Side-chain preferences of a nanobody against a Streptomyces leucine-rich repeat protein

The surface that the nanobody covers is made largely of loops and short helical stretches, with several prolines lying among polar and charged side chains. It belongs to a leucine-rich repeat domain-containing protein from an unclassified Streptomyces, and the sequence used may represent a single domain. Every structure and binding effect described here is computed rather than measured.

Target sequence: MSRLPPTALLATVGNGLLFALDLDGLTAHRLSEVPAHPQVTVLTLSGERPMTIDALRGWEHPYDLDLRSPTAIPPMCAALRQSPQVTSLTVRAGVSEFLGAAVVPSVTTLRLNPFGELQDLGPLPRVFPSLRALRLTPHPRGAAIDPTPLEVLPGLTVDVTGFVEVSGGKGLEVGR

Starting nanobody sequence: EVQLVESGGGLVQAGGSLRLSCVASGITLSPYLGAWYRQPPGNERDWVATIDGDYPSEADSVKGRFTVSRDNAKNTLYLQMNSLEPEDTATYYCWDHDNKIWGQGTLVTVSS

The predicted pose of the binder on its target:
Amino acid sequence: MSRLPPTALLATVGNGLLFALDLDGLTAHRLSEVPAHPQVTVLTLSGERPMTIDALRGWEHPYDLDLRSPTAIPPMCAALRQSPQVTSLTVRAGVSEFLGAAVVPSVTTLRLNPFGELQDLGPLPRVFPSLRALRLTPHPRGAAIDPTPLEVLPGLTVDVTGFVEVSGGKGLEVGR
Amino acid sequence: EVQLVESGGGLVQAGGSLRLSCVASGITLSPYLGAWYRQPPGNERDWVATIDGDYPSEADSVKGRFTVSRDNAKNTLYLQMNSLEPEDTATYYCWDHDNKIWGQGTLVTVSS
């Protein structure tokens, strides 16, 4: 564990341990190159420089993965498939980036921030079959959203913010 | 006049090779994230490969056969496709993460 880079924060938050890392100050391109902190329960990666989530080896406890930096989605989903302890995921990605991604049954809470404009939500039930909570932060240009593809997910709550037109999705709880 | 233009597709026999190029104009490609997807006839667009900086990742179906690379000086993303199989027949698209745009596509047909 010893040394933290100057862009890192390790802090107790409630009942958990937060590790926050600003990627703009790092040379590593892959999460496997970062020393793991096995007792961390929240991992937050921020900045404009992306990092490949290639493995979660040594990050054996994170419940929450908060990826505020750009992330290559299909490799991340493959890594998460092998890391069933991750149940809450925040990513900076559009829904089309989940095309061809591995199924990740452990994730029950997903936040897309931003998720993009004019999204076909069909990939989400395929990648996240156990999803129970979805938060979409749309692009401010007034994207139209059809949540109908999500109706296959039992008990899903969808929270949509911004200038968004919502049609369909009558079997869902949609909050604004 | 922002666009991505794929080229290098064509008809090739199984076991053959092709190199696809994606040239950006009116924008600079992301220096970090670039991706290739493909759409087989009658199917949805599917992920093929991504490069993050110098670190490539490939879908399992193409691992060991396809290699993604980038030349930032030429504003170009590449896909080297070796040991082609009929199942690789598809229209191939590049995707630029920073600008959230697709290219026009280039058709690859692999005959048995």
């Amino acid at each position: 564990m010893s040394r933290l880079p100057p862009t890192a924060l390790l802090a107790t938050v409630g009942n958990g341990l937060l590790f926050a890392l600003d990627l703009d100050g790092l040379t590593a391109h892959r999460l496997s190159e970062v020393p793991a902190h096995p007792q961390v329960t929240v991992l937050t990666l921020s900045g404009e420089r992306p990092m490949t989530i290639d493995a979660l080896r040594g990050w054996e406890h994170p419940y929450d993965l908060d990826l505020r930096s750009p992330t290559a989605i299909p490799p991340m989903c493959a890594a998460l498939r092998q890391s069933p302890q991750v149940t809450s995921l925040t990513v900076r990605a559009g829904v089309s980036e989940f095309l061809g991604a591995a199924v990740v049954p452990s994730v029950t809470t997903l936040r897309l921030n931003p998720f993009g404009e004019l999204q076909d939500l069909g990939p989400l039930p395929r990648v996240f079959p156990s999803l129970r909570a979805l938060r979409l932060t749309p692009h401010p240009r007034g994207a139209a959203i059809d949540p109908t593809p999500l109706e296959v997910l039992p008990g899903l709550t969808v929270d949509v913010t911004g200038f968004v037109e919502v049609s369909g999705g009558k079997g869902l709880e949609v909050g604004r | 006049e922002v666009q991505l233009v794929e080229s290098g597709g064509g008809l090739v026999q199984a076991g053959g090779s092709l190199r696809l190029s994606c040239v950006a104009s009116g924008i600079t490609l992301s220096p970090y994230l670039g991706a290739w997807y493909r759409q087989p006839p009658g199917n949805e667009r599917d992920w093929v490969a991504t490069i993050d900086g110098d670190y490539p990742s490939e879908a399992d179906s193409v691992k060991g056969r396809f290699t993604v690379s980038r030349d930032n000086a030429k504003n170009t993303l590449y896909l080297q496709m070796n040991s082609l199989e009929p199942e690789d027949t598809a229209t191939y698209y590049c995707w630029d993460h920073d600008n959230k745009i697709w290219g026009q596509g280039t058709l690859v047909t692999v005959s048995s």

Residues are numbered sequentially along each chain, not by an antibody scheme. In the starting model, the nanobody's CDR1 lies against target Pro50, CDR2 reaches target Arg30 and Thr52, and CDR3 meets target Pro70 and Glu97. Framework Trp47 rests on target Pro74, Pro75 and Gly100. All substitutions are in the nanobody, and each variant is compared with the parent sequence, meaning the best design up to that point.

The CDR2 substitution Y55G ranks far lower than the parent sequence. Tyr55 lies against target Arg30 and Thr52, and glycine leaves no side chain to meet either. The variant has no reliable docked position, so lost contact and a more flexible loop are only possible explanations.

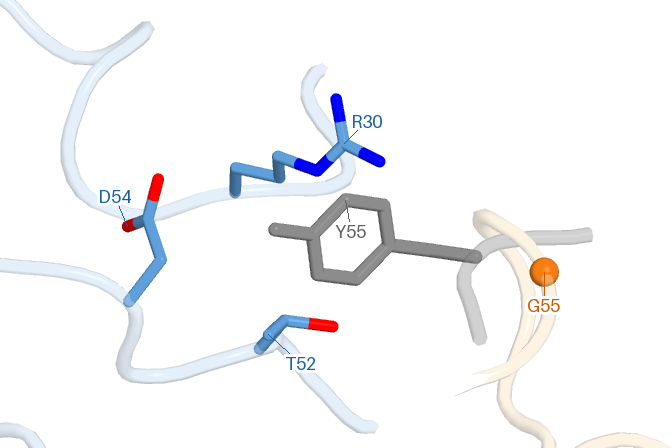
Y55G beside target Arg30, Thr52 and Asp54, with the old side chain gray, the new one orange and the target's residues blue. In every panel, a dashed line is a polar contact in that particular model; the discussion ignores those that don't recur across predictions.

L33Y, in CDR1, is predicted to diminish binding sharply. Leu33 makes nonpolar contact with target Pro50 and Pro70. A longer, rigid phenol ring may fit poorly against these prolines, although the model cannot place the variant with confidence.

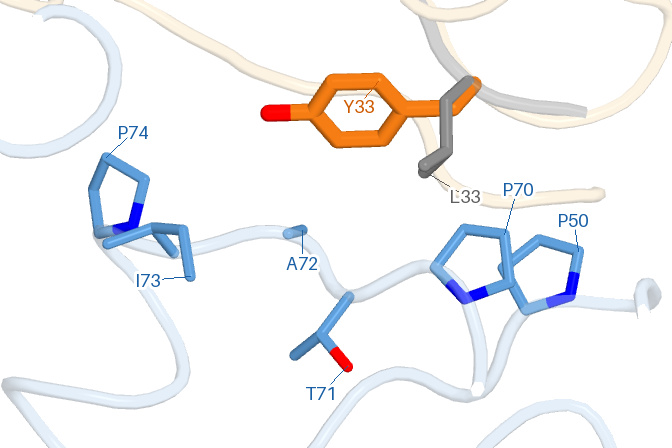
L33Y laid onto the earlier design's pose, near target Pro50, Pro70, Thr71 and Ala72.

With L33T, computed binding also goes down steeply. Threonine is shorter and more polar than leucine and would presumably cover the same target prolines less well. No dependable complex is available to check this.

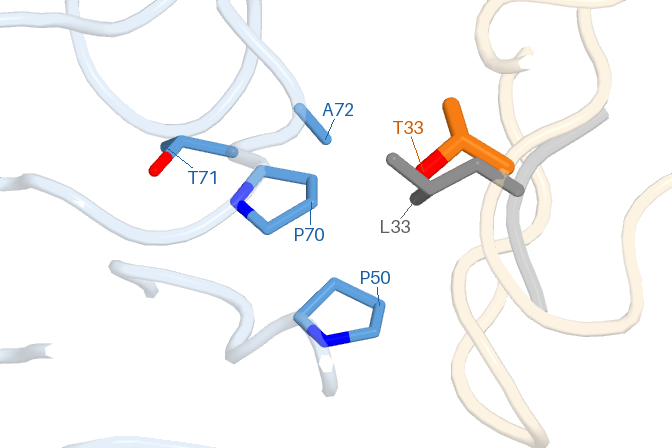
L33T laid onto the earlier design's pose, near target Pro50, Pro70 and Ala72.

The CDR2 pair G53F and Y55P comes out far behind in the prediction. Gly53 only grazes target His29, while Tyr55 contacts target Arg30 and Thr52. The variant adds bulk at one position and constrains the backbone at the other, but its placement is uncertain and the two effects cannot be separated.

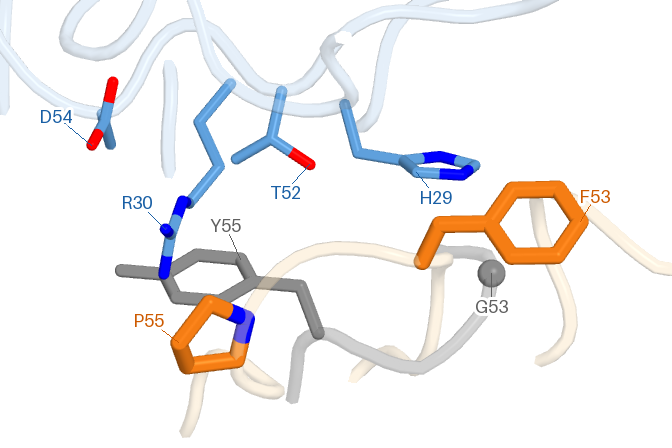
G53F and Y55P laid onto the earlier design's pose, near target His29, Arg30 and Thr52.

Combining D52Y and Y55H makes the nanobody much less likely to bind, by the model. Its Asp52 touches target Pro50 and hydrogen-bonds to both the side chain and backbone of target Thr52. Tyrosine puts a large ring in that space, while histidine shrinks the ring facing target Arg30. Either could be responsible, as no convincing arrangement emerges.

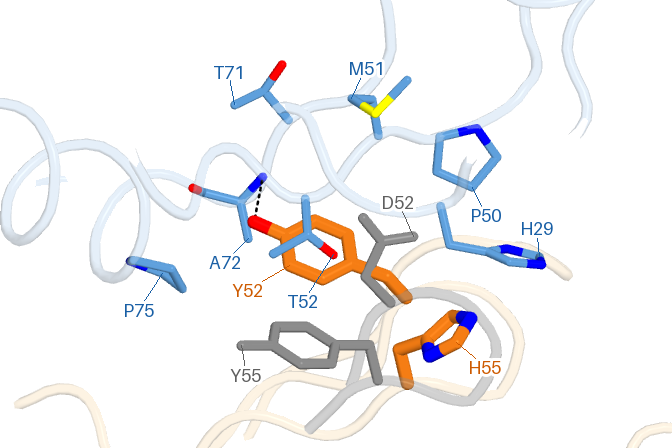
D52Y and Y55H with target His29, Pro50, Thr52 and Ala72.

L33W together with T50I, in CDR2, ranks lower. The nanobody's Thr50 only brushes target Ala72, and Leu33 sits on the neighbouring prolines. Both replacements are larger and hydrophobic and might crowd this patch, but the docking is again too uncertain to tell.

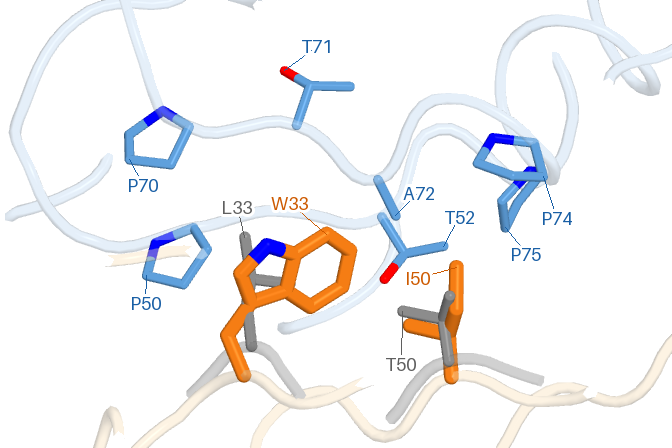
L33W and T50I with target Pro50, Pro70, Ala72 and Pro74.

Computed binding goes down markedly with L33V, which also yields no trustworthy complex. Valine keeps the nonpolar character of leucine but is shorter and branches nearer the backbone. Hydrophobicity alone therefore seems insufficient against target Pro50 and Pro70, and shape probably matters too.

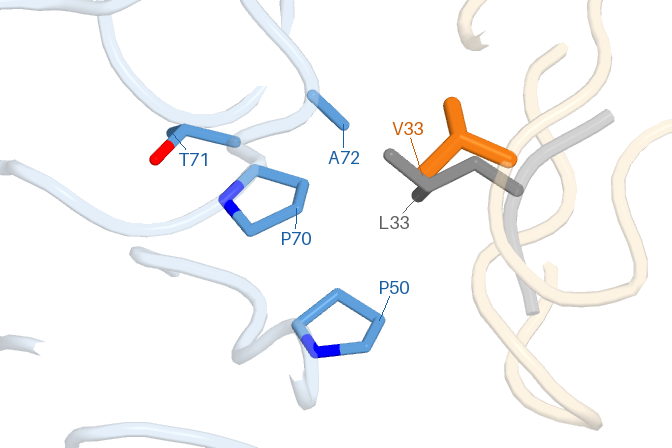
L33V with target Pro50, Pro70, Thr71 and Ala72.

D52L, paired with H97G in CDR3, is predicted to boost binding. Leucine gives up the aspartate's hydrogen bonds and instead nestles against target Pro50, Met51, Thr52, Thr71 and Ala72. It may suit this partly nonpolar surface better than a charge that is costly to remove from water. Glycine loses the contact that His97 makes with target Pro70, while the nanobody's Tyr32 leaves target Arg49 and its Leu33 leaves target Pro50. Neither substitution can be credited alone, and both enter the parent sequence.

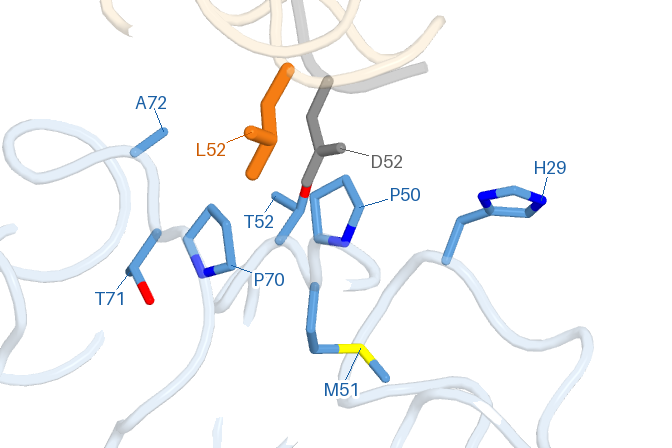
D52L with target Pro50, Met51, Thr52, Thr71 and Ala72.

The variant carrying Y55D and the CDR3 substitution D98K comes out ahead in the prediction. Where tyrosine only lies against target Arg30 and Thr52, Asp55 adds a salt bridge to the arginine and a hydrogen bond to the threonine. Position 98 has no persistent target contact before or after, though the nanobody's Lys100 now touches target Phe115. Charge pairing is a plausible source of the gain, but D98K may contribute indirectly. Both are carried forward.

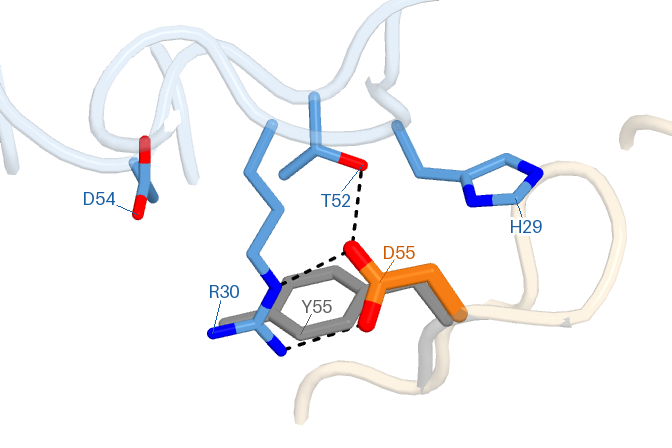
Y55D with target His29, Arg30, Thr52 and Asp54.

S57F, in CDR2, ranks higher and is added to the parent sequence. Serine touches only target Pro75, whereas phenylalanine spans Pro75 and target Thr52. Aromatic rings sit well against proline, and the broader coverage probably helps. The nanobody's Lys100 also gains a hydrogen bond to the backbone of target Arg92. Its Leu52 leaves target Met51, and its Asp55 packs less closely against target Arg30 while keeping the salt bridge.

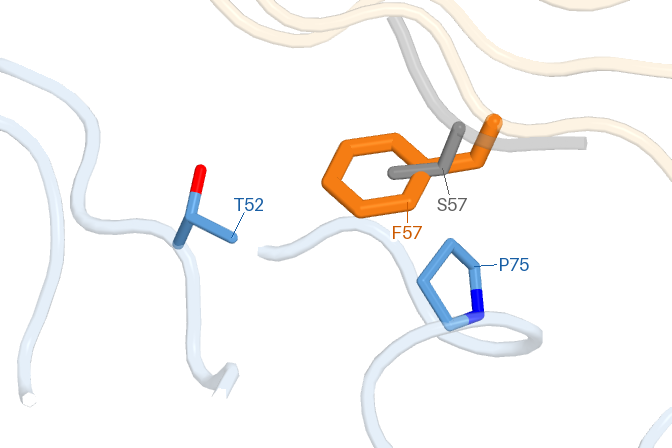
S57F with target Thr52 and Pro75.

L33Y with F57Y is predicted to diminish binding greatly. In the parent sequence Leu33 now rests on target Ala72. Tyr33 keeps that contact, adds target Thr71 and hydrogen-bonds to target Glu97, while Tyr57 covers the same residues as phenylalanine. However, the hydrogen bonds from Asp55 to target Thr52 and from Lys100 to the target's Arg92 backbone disappear, suggesting a disturbed fit.

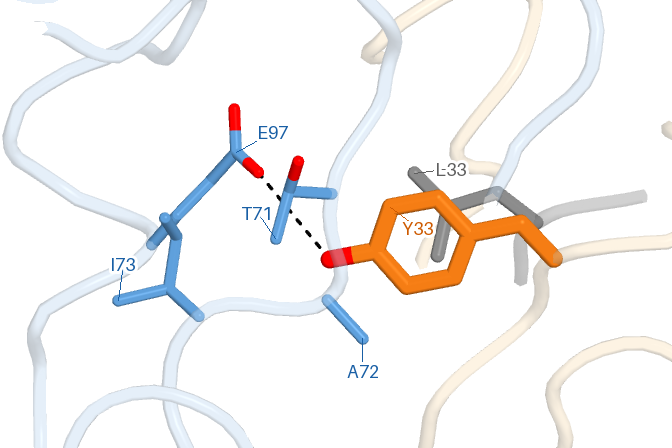
L33Y with target Thr71, Ala72, Ile73 and Glu97.

The CDR1 pair P31K and L33Y ranks far lower. Position 31 makes no lasting contact as either proline or lysine. Tyr33 again extends from target Ala72 to Thr71 and Glu97, and the nanobody's Lys100 again loses its bond to the target backbone. The added contacts bring no net benefit in the model.

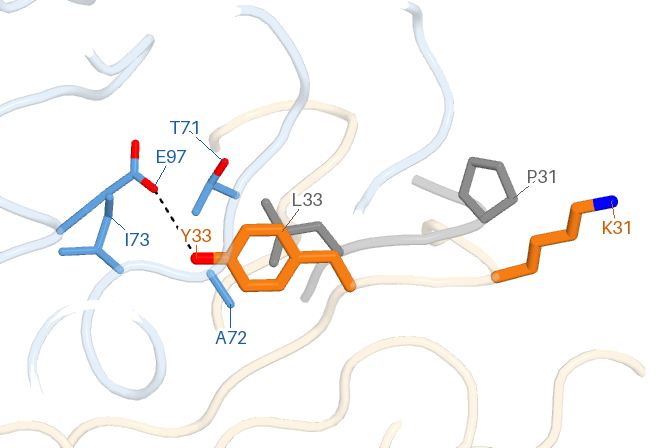
P31K and L33Y, shown with target Thr71, Ala72 and Glu97.

On its own, L33Y leaves this parent sequence much less likely to bind, by the model. Tyrosine touches only target Ala72, as leucine does. The nanobody's Asp55 packs closer to target Arg30 but loses its hydrogen bond to target Thr52, and its Lys100 lets go of the target's Arg92 backbone. This substitution thus suffices for a large predicted loss, perhaps because the ring shifts the neighbouring loops.

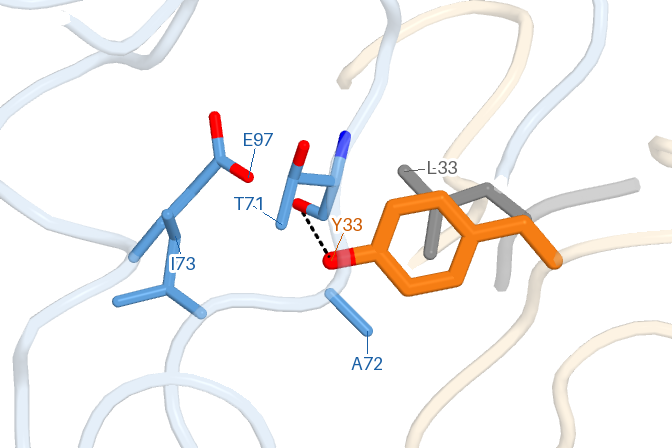
L33Y near target Thr71, Ala72, Ile73 and Glu97.

D55G makes computed binding go down. Glycine removes both the salt bridge to target Arg30 and the hydrogen bond to target Thr52, leaving no stable contact. Like Y55G, it suggests that this position needs a side chain able to engage those two residues.

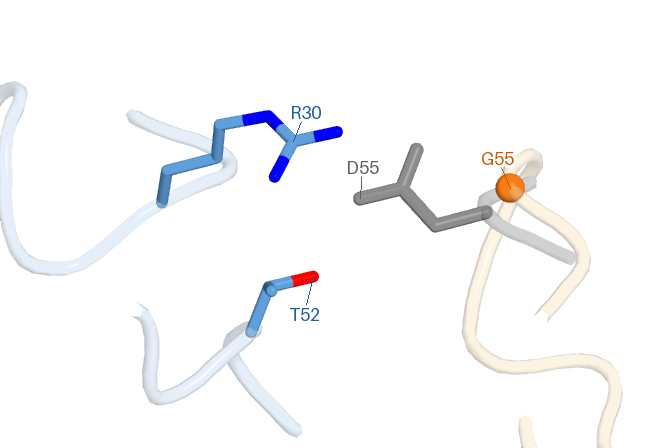
D55G with target Arg30 and Thr52.

Together, L33Y and D55G come out far behind in the prediction. Tyr33 stays on target Ala72 and hydrogen-bonds to target Glu97, but Gly55 scarcely reaches target Arg30. The nanobody's Phe57 picks up contact with that arginine, while its Lys100 loses the backbone hydrogen bond. The new contacts apparently do not offset two individually unfavourable substitutions.

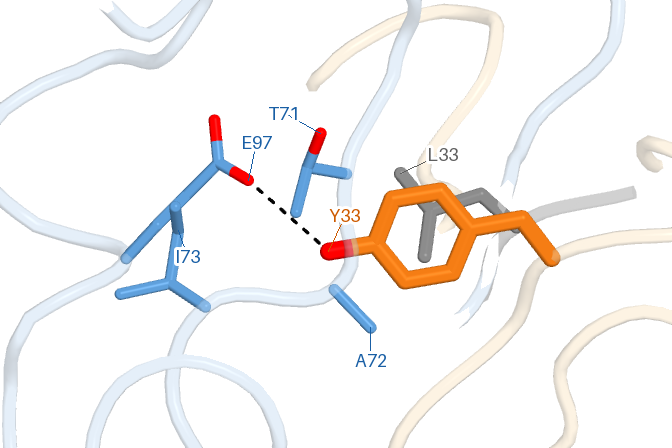
L33Y, from the variant that also carries D55G, with target Thr71, Ala72 and Glu97.

K100Y, in CDR3, ranks lower. Lysine forms a salt bridge with target Glu97 and a hydrogen bond to the target's Arg92 backbone, and tyrosine trades both for contact with target Ala93, Gly94, Phe115 and Gly116. The rest of the interface adjusts: framework Tyr37 moves its hydrogen bond from the backbone of target Glu97 to that of Ser96, Phe57 replaces Leu33 on target Ala72, and Trp47 leaves target Pro75. The charged interaction seems to be worth more than the extra aromatic surface.

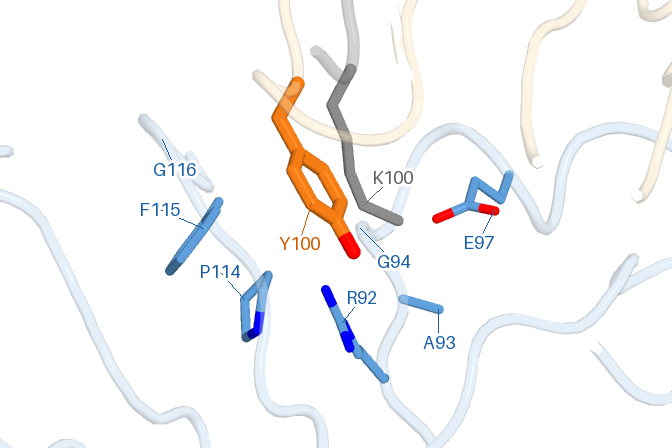
K100Y with target Arg92, Ala93, Gly94, Glu97 and Phe115.

L33Y combined with P56L, in CDR2, is predicted to diminish binding. Tyr33 lies against target Thr71 and Ala72 and hydrogen-bonds to the Thr71 backbone, while the nanobody's Lys100 once more loses its bond to target Arg92. The drop is milder than with L33Y alone. Position 56 has no regular target contact as either residue, so the contacts do not readily explain the difference.

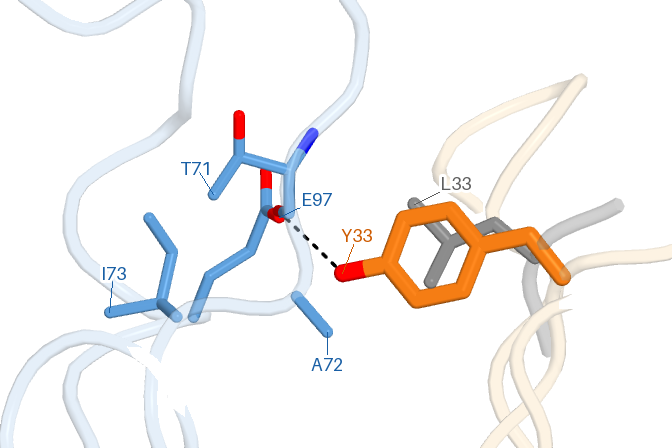
L33Y, from the variant that also carries P56L, with target Thr71, Ala72 and Glu97.

The best design overall carries D52L, Y55D, S57F, H97G and D98K. It ranks far higher than the starting nanobody, and its interface is predicted with confidence.

Final nanobody sequence: EVQLVESGGGLVQAGGSLRLSCVASGITLSPYLGAWYRQPPGNERDWVATILGDDPFEADSVKGRFTVSRDNAKNTLYLQMNSLEPEDTATYYCWDGKNKIWGQGTLVTVSS

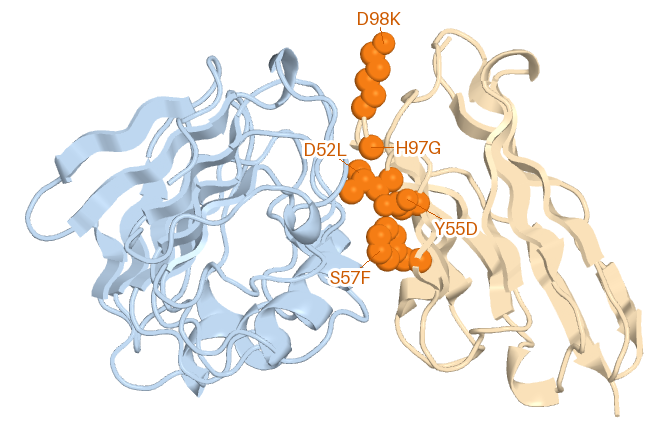
The whole final complex, with the target pale blue, the nanobody pale orange and side chains that differ from the start as orange spheres.

Against this target, the predictions favor a nonpolar centre flanked by complementary charges. On the nanobody, the centre consists of Leu33 on target Ala72, Leu52 on target Pro50, Thr52 and Ala72, and Phe57 across target Thr52 and Pro75. On one flank they favor an acidic residue at position 55, facing target Arg30 and Thr52. On the other they favor lysine at position 100, facing target Glu97 and the Arg92 backbone. The support for Leu52 is less direct, since it arrives with H97G, and the separate roles of Gly97 and Lys98 remain unknown.

Several unvaried nanobody residues complete the modelled interface. Tyr32 meets target Pro50, Trp47 covers target Pro74, Pro75 and Gly100, Tyr37 and Arg45 contact target Leu99, and Trp95 and Trp102 lie against target Glu97 and Ser96, respectively. The predictions argue against glycine at position 55, against tyrosine at position 100, and against replacing Leu33 with either the smaller or the aromatic side chains tried, even when a ring makes additional contacts.